# Side-chain replacements in a minibinder for histidine–tRNA ligase

The target, histidine–tRNA ligase from Protostomia (possibly a single domain): MEAKLHIEQMQVRTTETQVFIASAQKNLLQERMKLCGKLWDEGFKVEMAYKANPKLLTQLQYCEDRLIPLVLIVGERELQEGVVKLRNVKTREEQDVPLTELVPTLRSVLTSI

The starting binder, 79 residues long: NRLLRERIEDVEEMIKFFKEELKKVGDKDLEKMYRDIKRDFEEAVRKNPDDPKKLMSELYEVIHKFNILGRKIWKKKNQ

Here is the predicted structure of the unmutated complex.
């Protein structure tokens, strides 16, 4: 019991990354790079997988292990609707966010966590 | 370890991706950064054959460093 609590408190945040851009589907590398660049220009600390067809579960596990708080999930439905899915890594809650509202939404969520 | 193998493959894909991207940019400082990160990967694999937790931690650092390189390439392309 005691050893388990001490181990969990020794988890060290190894990066200051705020947002990870993930893909639910194949062949979305260019779309993820464009979104990543936009958020870099807005001053966010962002990561993504530089792989054409990353598996979503692998991307989410990376975020959990690196203590990255937010994931943006891009897919064909989201692109058609002009949205991106925002996932809170800790709570696993998801919501669609219009691309036009993405920057202020991210600033608001990051301030509150 | 399946998760560890997947991370090694992820880094190997990043190495291929950034090699091609740097040919397009032609920036010697960024090319040096790429080579240093690639060397970090190769050393992590070589020196941790029996320590999967340490290897995983070093692979995550390599992935993070490649993301820093990606941002620098973006800035170079969009000056």
């Amino acid at each position: 019991m005691e050893a388990k609590l001490h181990i969990e408190q020794m988890q060290v945040r190894t990066t200051e990354t705020q947002v990870f851009i993930a893909s639910a589907q194949k062949n979305l590398l260019q779309e993820r790079m464009k979104l990543c660049g936009k958020l870099w220009d807005e001053g966010f600390k962002v990561e993504m997988a530089y792989k054409a067809n990353p598996k979503l579960l692998t991307q989410l596990q990376y975020c959990e292990d690196r203590l990255i708080p937010l994931v943006l999930i891009v897919g064909e439905r989201e692109l058609q609707e002009g949205v991106v899915k925002l996932r809170n890594v800790k709570t696993r809650e998801e919501q669609d966010v219009p691309l036009t509202e993405l920057v202020p939404t991210l600033r608001s969520v990051l301030t509150s966590i | 370890n399946r998760l560890l193998r997947e991370r090694i493959e992820d880094v190997e894909e990043m190495i291929k991706f950034f090699k091609e991207e740097l040919k397009k940019v032609g920036d010697k400082d960024l090319e040096k950064m790429y080579r240093d990160i690639k060397r970090d990967f190769e050393e992590a694999v070589r020196k941790n054959p029996d320590d999967p937790k340490k290897l995983m931690s070093e692979l995550y650092e390599v992935i993070h460093k490649f993301n820093i390189l990606g941002r620098k390439i973006w800035k170079k392309k969009n000056q």

The site includes helical target residues M33, G37, W40, D41, T58, Y62, D65 and R66, strand residues E47 and M48, and loop residues T15, Y50 and K51. The binder meets it with helices 1 and 3.

Every structure and outcome here is a computational estimate, not a measurement. Each variant carries replacements in the binder and is compared with the baseline, the best design so far.

## I63V and R71M

In helix 3, I63 rests against target Y62, and R71 against target W40. How do valine and methionine compare?

Predicted binding is reduced, and both are dropped. V63 keeps its partner and M71 touches target C36 and W40, but the binder shifts and its F17 leaves target M33. Either replacement could be responsible.

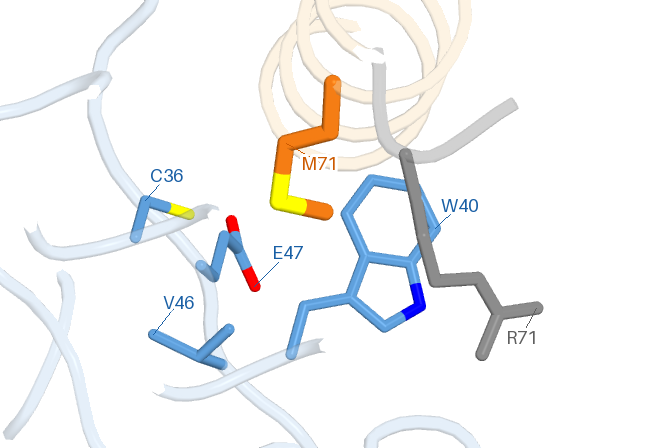
R71M beside target C36, W40, V46 and E47, with the old side chain gray, the new one orange and target residues blue. These views use one predicted model apiece and draw its polar contacts as dashes; the text follows the consensus of the predictions, so the two can differ.

## F17Y and W74E

F17 in helix 1 touches target M33 and Y50. W74 in helix 3 covers target G37 and W40 and hydrogen-bonds to D41. What follows from tyrosine at 17 and glutamate at 74?

The variant ranks far lower. Y17 keeps both partners, while E74 touches target M33 and W40 but loses G37 and D41. Trading a large ring for a negative charge near an aspartate is the likelier cause.

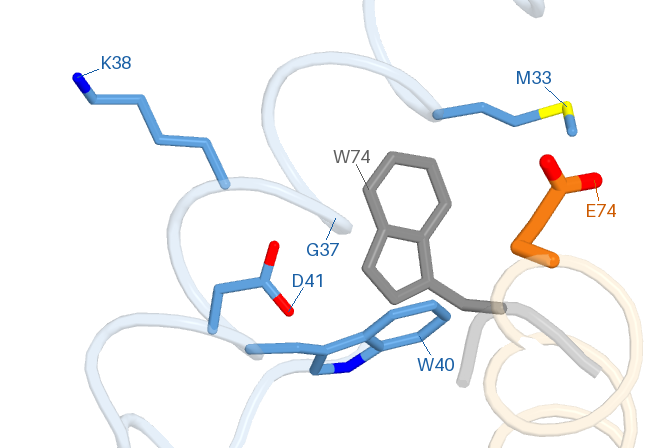
W74E with target M33, G37, K38, W40 and D41.

## M14A and F18I

M14 and F18, a turn apart in helix 1, both lie against target Y50. What happens with alanine and isoleucine?

Predicted binding is weaker. Both new side chains only graze target Y50, suggesting that its ring benefits from fuller cover. Hydrogen bonds to target T58 and D41 also disappear.

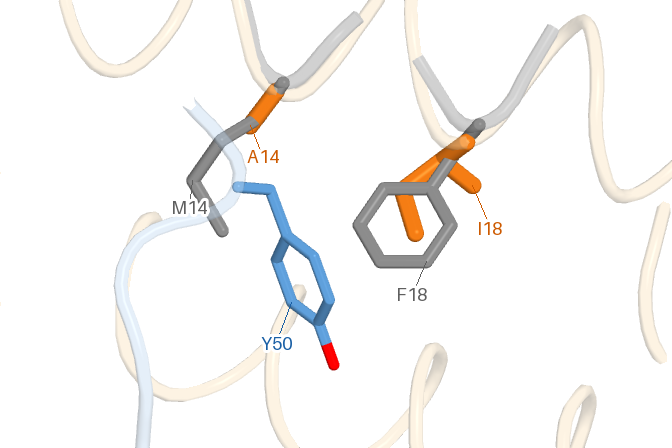
M14A and F18I beside target Y50.

## L3K and R71K

L3 in helix 1 has no steady partner, while R71 leans on target W40. What does lysine do at both positions?

Predicted binding is essentially unchanged, so the starting design remains the baseline. K3 forms a salt bridge with target D65, and K71 still touches target W40. Lost hydrogen bonds to target T58, E47 and D41 may offset the new bridge.

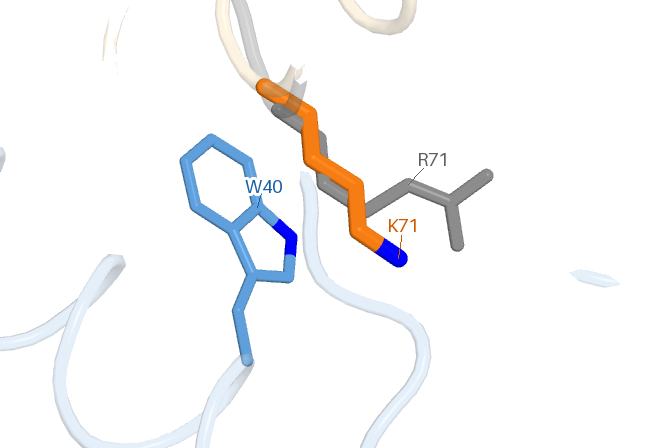
R71K beside target W40.

## F18Q and W74Y

F18 touches target Y50, and W74 spans target G37, W40 and D41. How do glutamine and tyrosine fare in their places?

Predicted binding is improved, and both enter the baseline. In a shifted pose, Q18 lies against target Y50 and hydrogen-bonds to its backbone, while Y74 meets target M33. Binder F17 also reaches target K51 and A52. These gains may outweigh the lost contacts, but neither replacement can be credited alone.

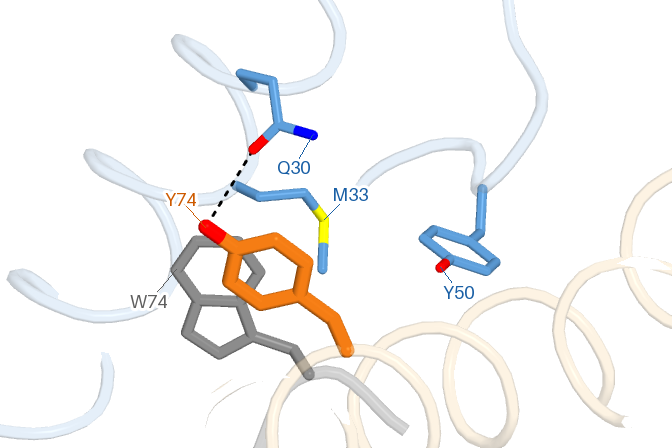
W74Y with target Q30, M33 and Y50, the old binder laid onto the new pose.

## F66M and Y74W

F66 in helix 3 brushes target Y50, and Y74 touches target M33. What if 66 becomes methionine and 74 returns to tryptophan?

The pair is expected to hurt greatly. M66 remains marginal, W74 touches target M33 and K34, and binder Q18 loses its bond to the target backbone. These small contact changes hardly explain so large a drop.

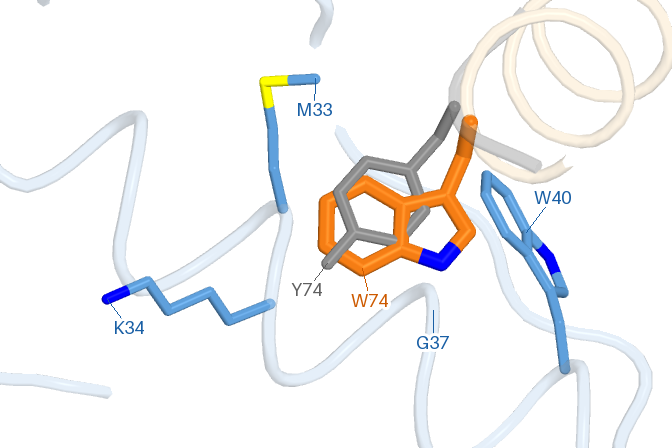
Y74W with target M33, K34, G37 and W40, the old binder laid onto the new pose.

## F17V and F66Y

F17 now sits among target L29, Y50, K51 and A52, while F66 skims target Y50. What is the effect of valine at 17 and tyrosine at 66?

Predicted binding is much weaker. V17 scarcely reaches target L29 and Y50, Y66 adds no contact, and binder Q18 again loses its hydrogen bond. Valine is probably too short to fill the ring's place.

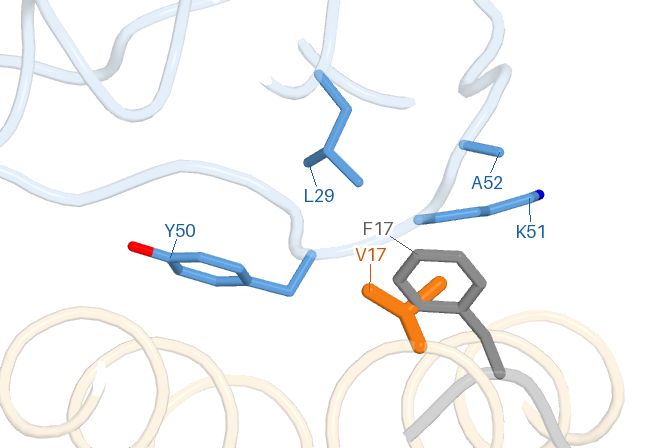
F17V with target L29, Y50, K51 and A52.

## E61W and R71Y

E61 in helix 3 makes a salt bridge with target R66, and R71 lies along target W40. How does the site respond to two aromatic residues?

The variant ranks far lower, and no reliable pose emerges. Removing the charge pair or crowding the interface could be the cause, but there are no dependable contacts to check.

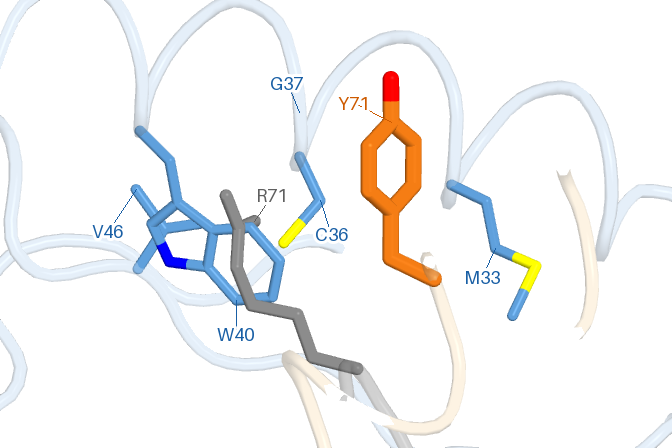
R71Y with target M33, C36, G37, W40 and V46.

## D10Q and Y74M

D10 in helix 1 pairs with the charge of target K51, while Y74 touches target M33. What do glutamine and methionine bring?

Predicted binding is sharply reduced. The binder moves, leaving Q10 just grazing target E47 and M74 against target Q30 and M33. Losing the salt bridge, the ring or both may be responsible.

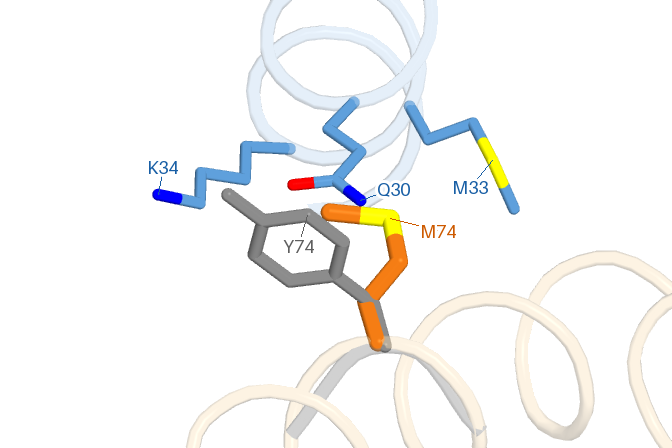
Y74M with target Q30, M33 and K34, the old binder laid onto the new pose.

## N67S and R71A

N67 in helix 3 touches target E47 and M48, hydrogen-bonding to the former, and R71 contacts target W40. What happens when both are shortened?

This variant ranks much lower. S67 and the A71 backbone hydrogen-bond to target M48 and Y50, respectively. However, position 71 leaves target W40, and binder Q18 loses its bond. Binder K75 reaches target W40 instead, apparently without compensating.

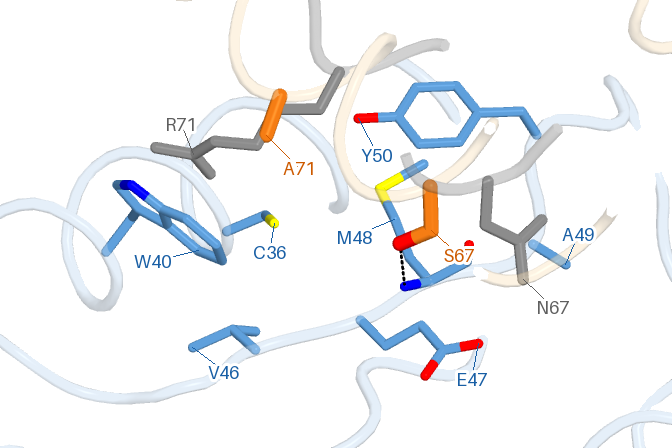
N67S and R71A with target W40, E47, M48, Y50 and their neighbors.

## Q18F and E42K

Q18 bonds to the backbone of target Y50, while E42 in helix 2 has no steady target contact. What comes of restoring phenylalanine and reversing the charge at 42?

Predicted binding is stronger, and both are carried forward. The pose shifts so that binder F18 and M14 meet target Y50, and binder R7 rests on target T58. Better nonpolar cover may explain the gain, though K42, still without a partner, could contribute indirectly.

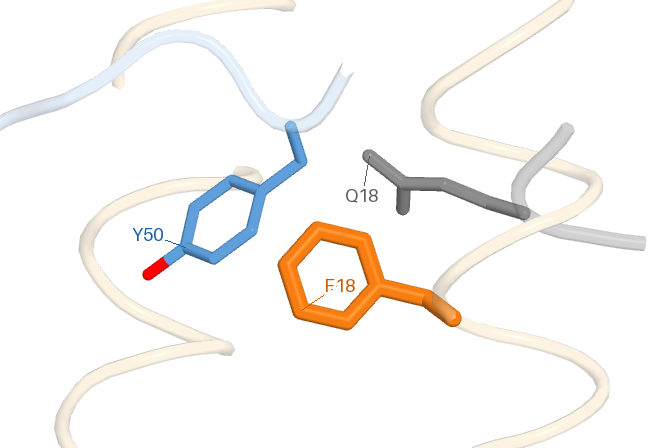
Q18F beside target Y50.

## N67Y and Y74F

N67 touches target E47 and bonds to the backbone of target M48. Y74 now lies against target G37, W40 and D41, hydrogen-bonding to D41 and the G37 backbone. How do tyrosine at 67 and phenylalanine at 74 perform?

Together they are expected to hurt badly, and the binder cannot be placed with confidence. Phenylalanine lacks the bonding hydroxyl, and Y67 may be too bulky beside the target strand.

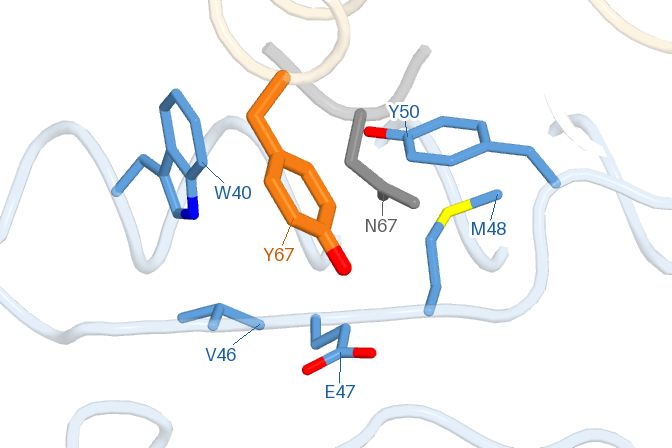
N67Y with target W40, V46, E47, M48 and Y50.

## E13M and F18H

In helix 1, E13 lies along target K51, and F18 against target Y50. Where does a variant with methionine and histidine rank?

It ranks far lower. M13 touches both target residues and H18 keeps its partner, so the contacts explain little. Removing a negative charge near lysine, or making the ring more polar, may be costly.

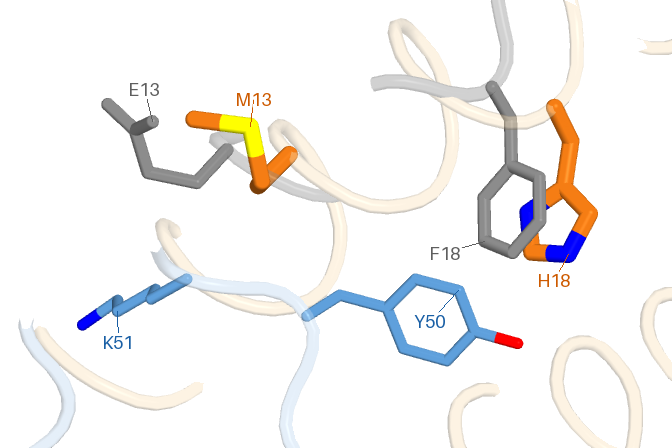
E13M and F18H with target Y50 and K51.

## F18V and Y74I

F18 covers target Y50, and Y74 occupies the target patch of G37, W40 and D41. What changes with branched aliphatic side chains?

Predicted binding is greatly reduced. In a shifted pose, V18 has no steady partner and I74 touches only target Q30. Both probably lack the reach of the rings, and isoleucine cannot supply tyrosine's hydrogen bonds.

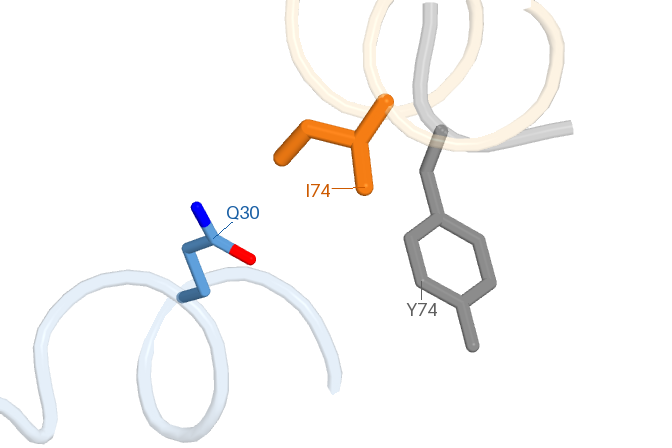
Y74I beside target Q30, the old binder laid onto the new pose.

## R7Y and F17Y

R7 in helix 1 touches and hydrogen-bonds to target T58, while F17 contacts target L29, M33 and Y50. What does tyrosine do at both positions?

The pair is expected to help and joins the baseline. Y7 lies against target T58 and Y62, with hydrogen bonding to their backbone, and Y17 retains target M33 and Y50. Binder E9 gains a salt bridge with target K51. The broader contact of Y7 is a plausible cause, though it is not tested alone.

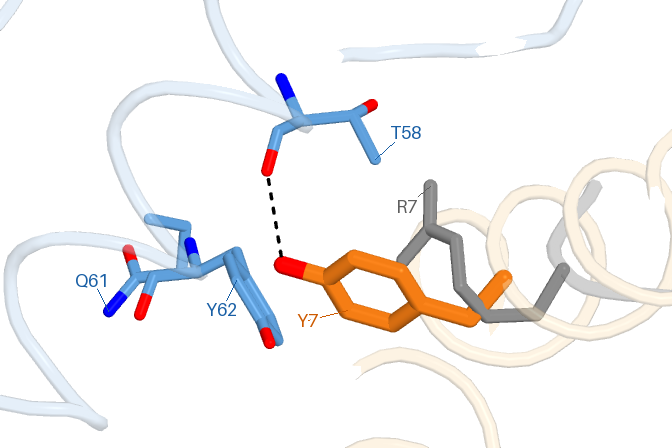
R7Y with target T58, Q61 and Y62.

## E9D and E13K

In helix 1, E9 pairs with target K51, and E13 rests against the same lysine. What if the first is shortened and the second reverses charge?

Predicted binding is about the same, and the baseline stays. D9 keeps the bridge and K13 the contact. Binder E6 trades its bond to target T58 for a bridge to target K51, perhaps balancing the added positive charge.

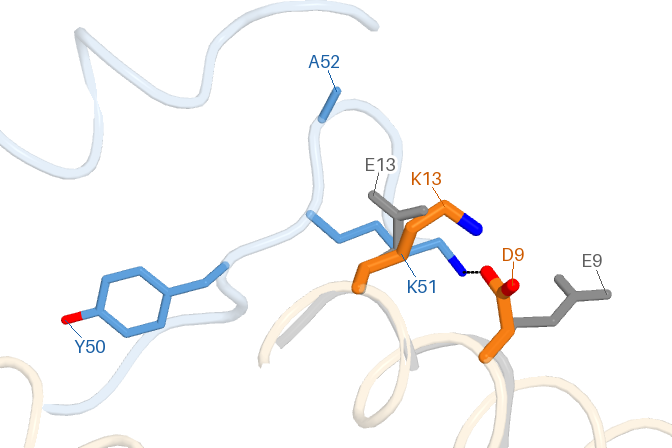
E9D and E13K with target Y50, K51 and A52.

## What this target wants from a binder

The best design carries R7Y, F17Y, E42K and W74Y: NRLLREYIEDVEEMIKYFKEELKKVGDKDLEKMYRDIKRDFKEAVRKNPDDPKKLMSELYEVIHKFNILGRKIYKKKNQ

Its predicted binding is far stronger than the starting design's, and its interface is modelled with confidence.

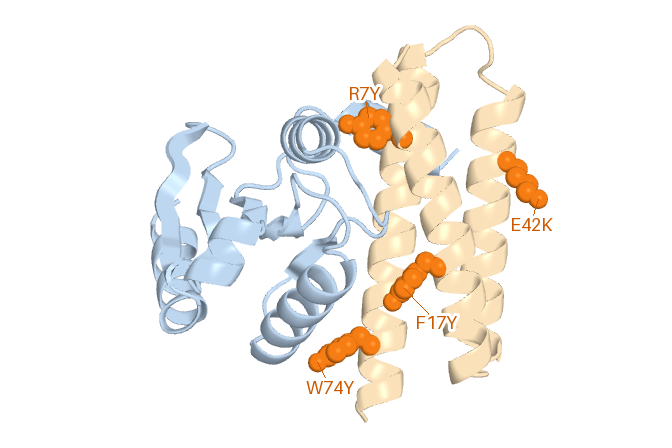
The final complex, with the target pale blue, the binder pale orange and side chains that differ from the start as orange spheres.

On helix 1, the predictions favor large, mostly nonpolar side chains around target Y50: methionine at 14, phenylalanine or tyrosine at 17, and phenylalanine at 18. They also favor tyrosine at 7 against target T58 and Y62, and acidic residues near target K51, although position 13 need not be one.

On helix 3, they favor tyrosine at 74, able to bond to target G37 and D41, and a long side chain such as arginine or lysine at 71 against target W40. The best design also keeps its own H64 and N67 beside the target strand, and its Y60, E61 and I63 against the target helix bearing Y62, D65 and R66.

The predictions argue against shrinking the residues around target Y50, placing nonaromatic residues at 74, or introducing rings at 61, 67 and 71. Because the replacements come in pairs, each single-position preference remains an inference.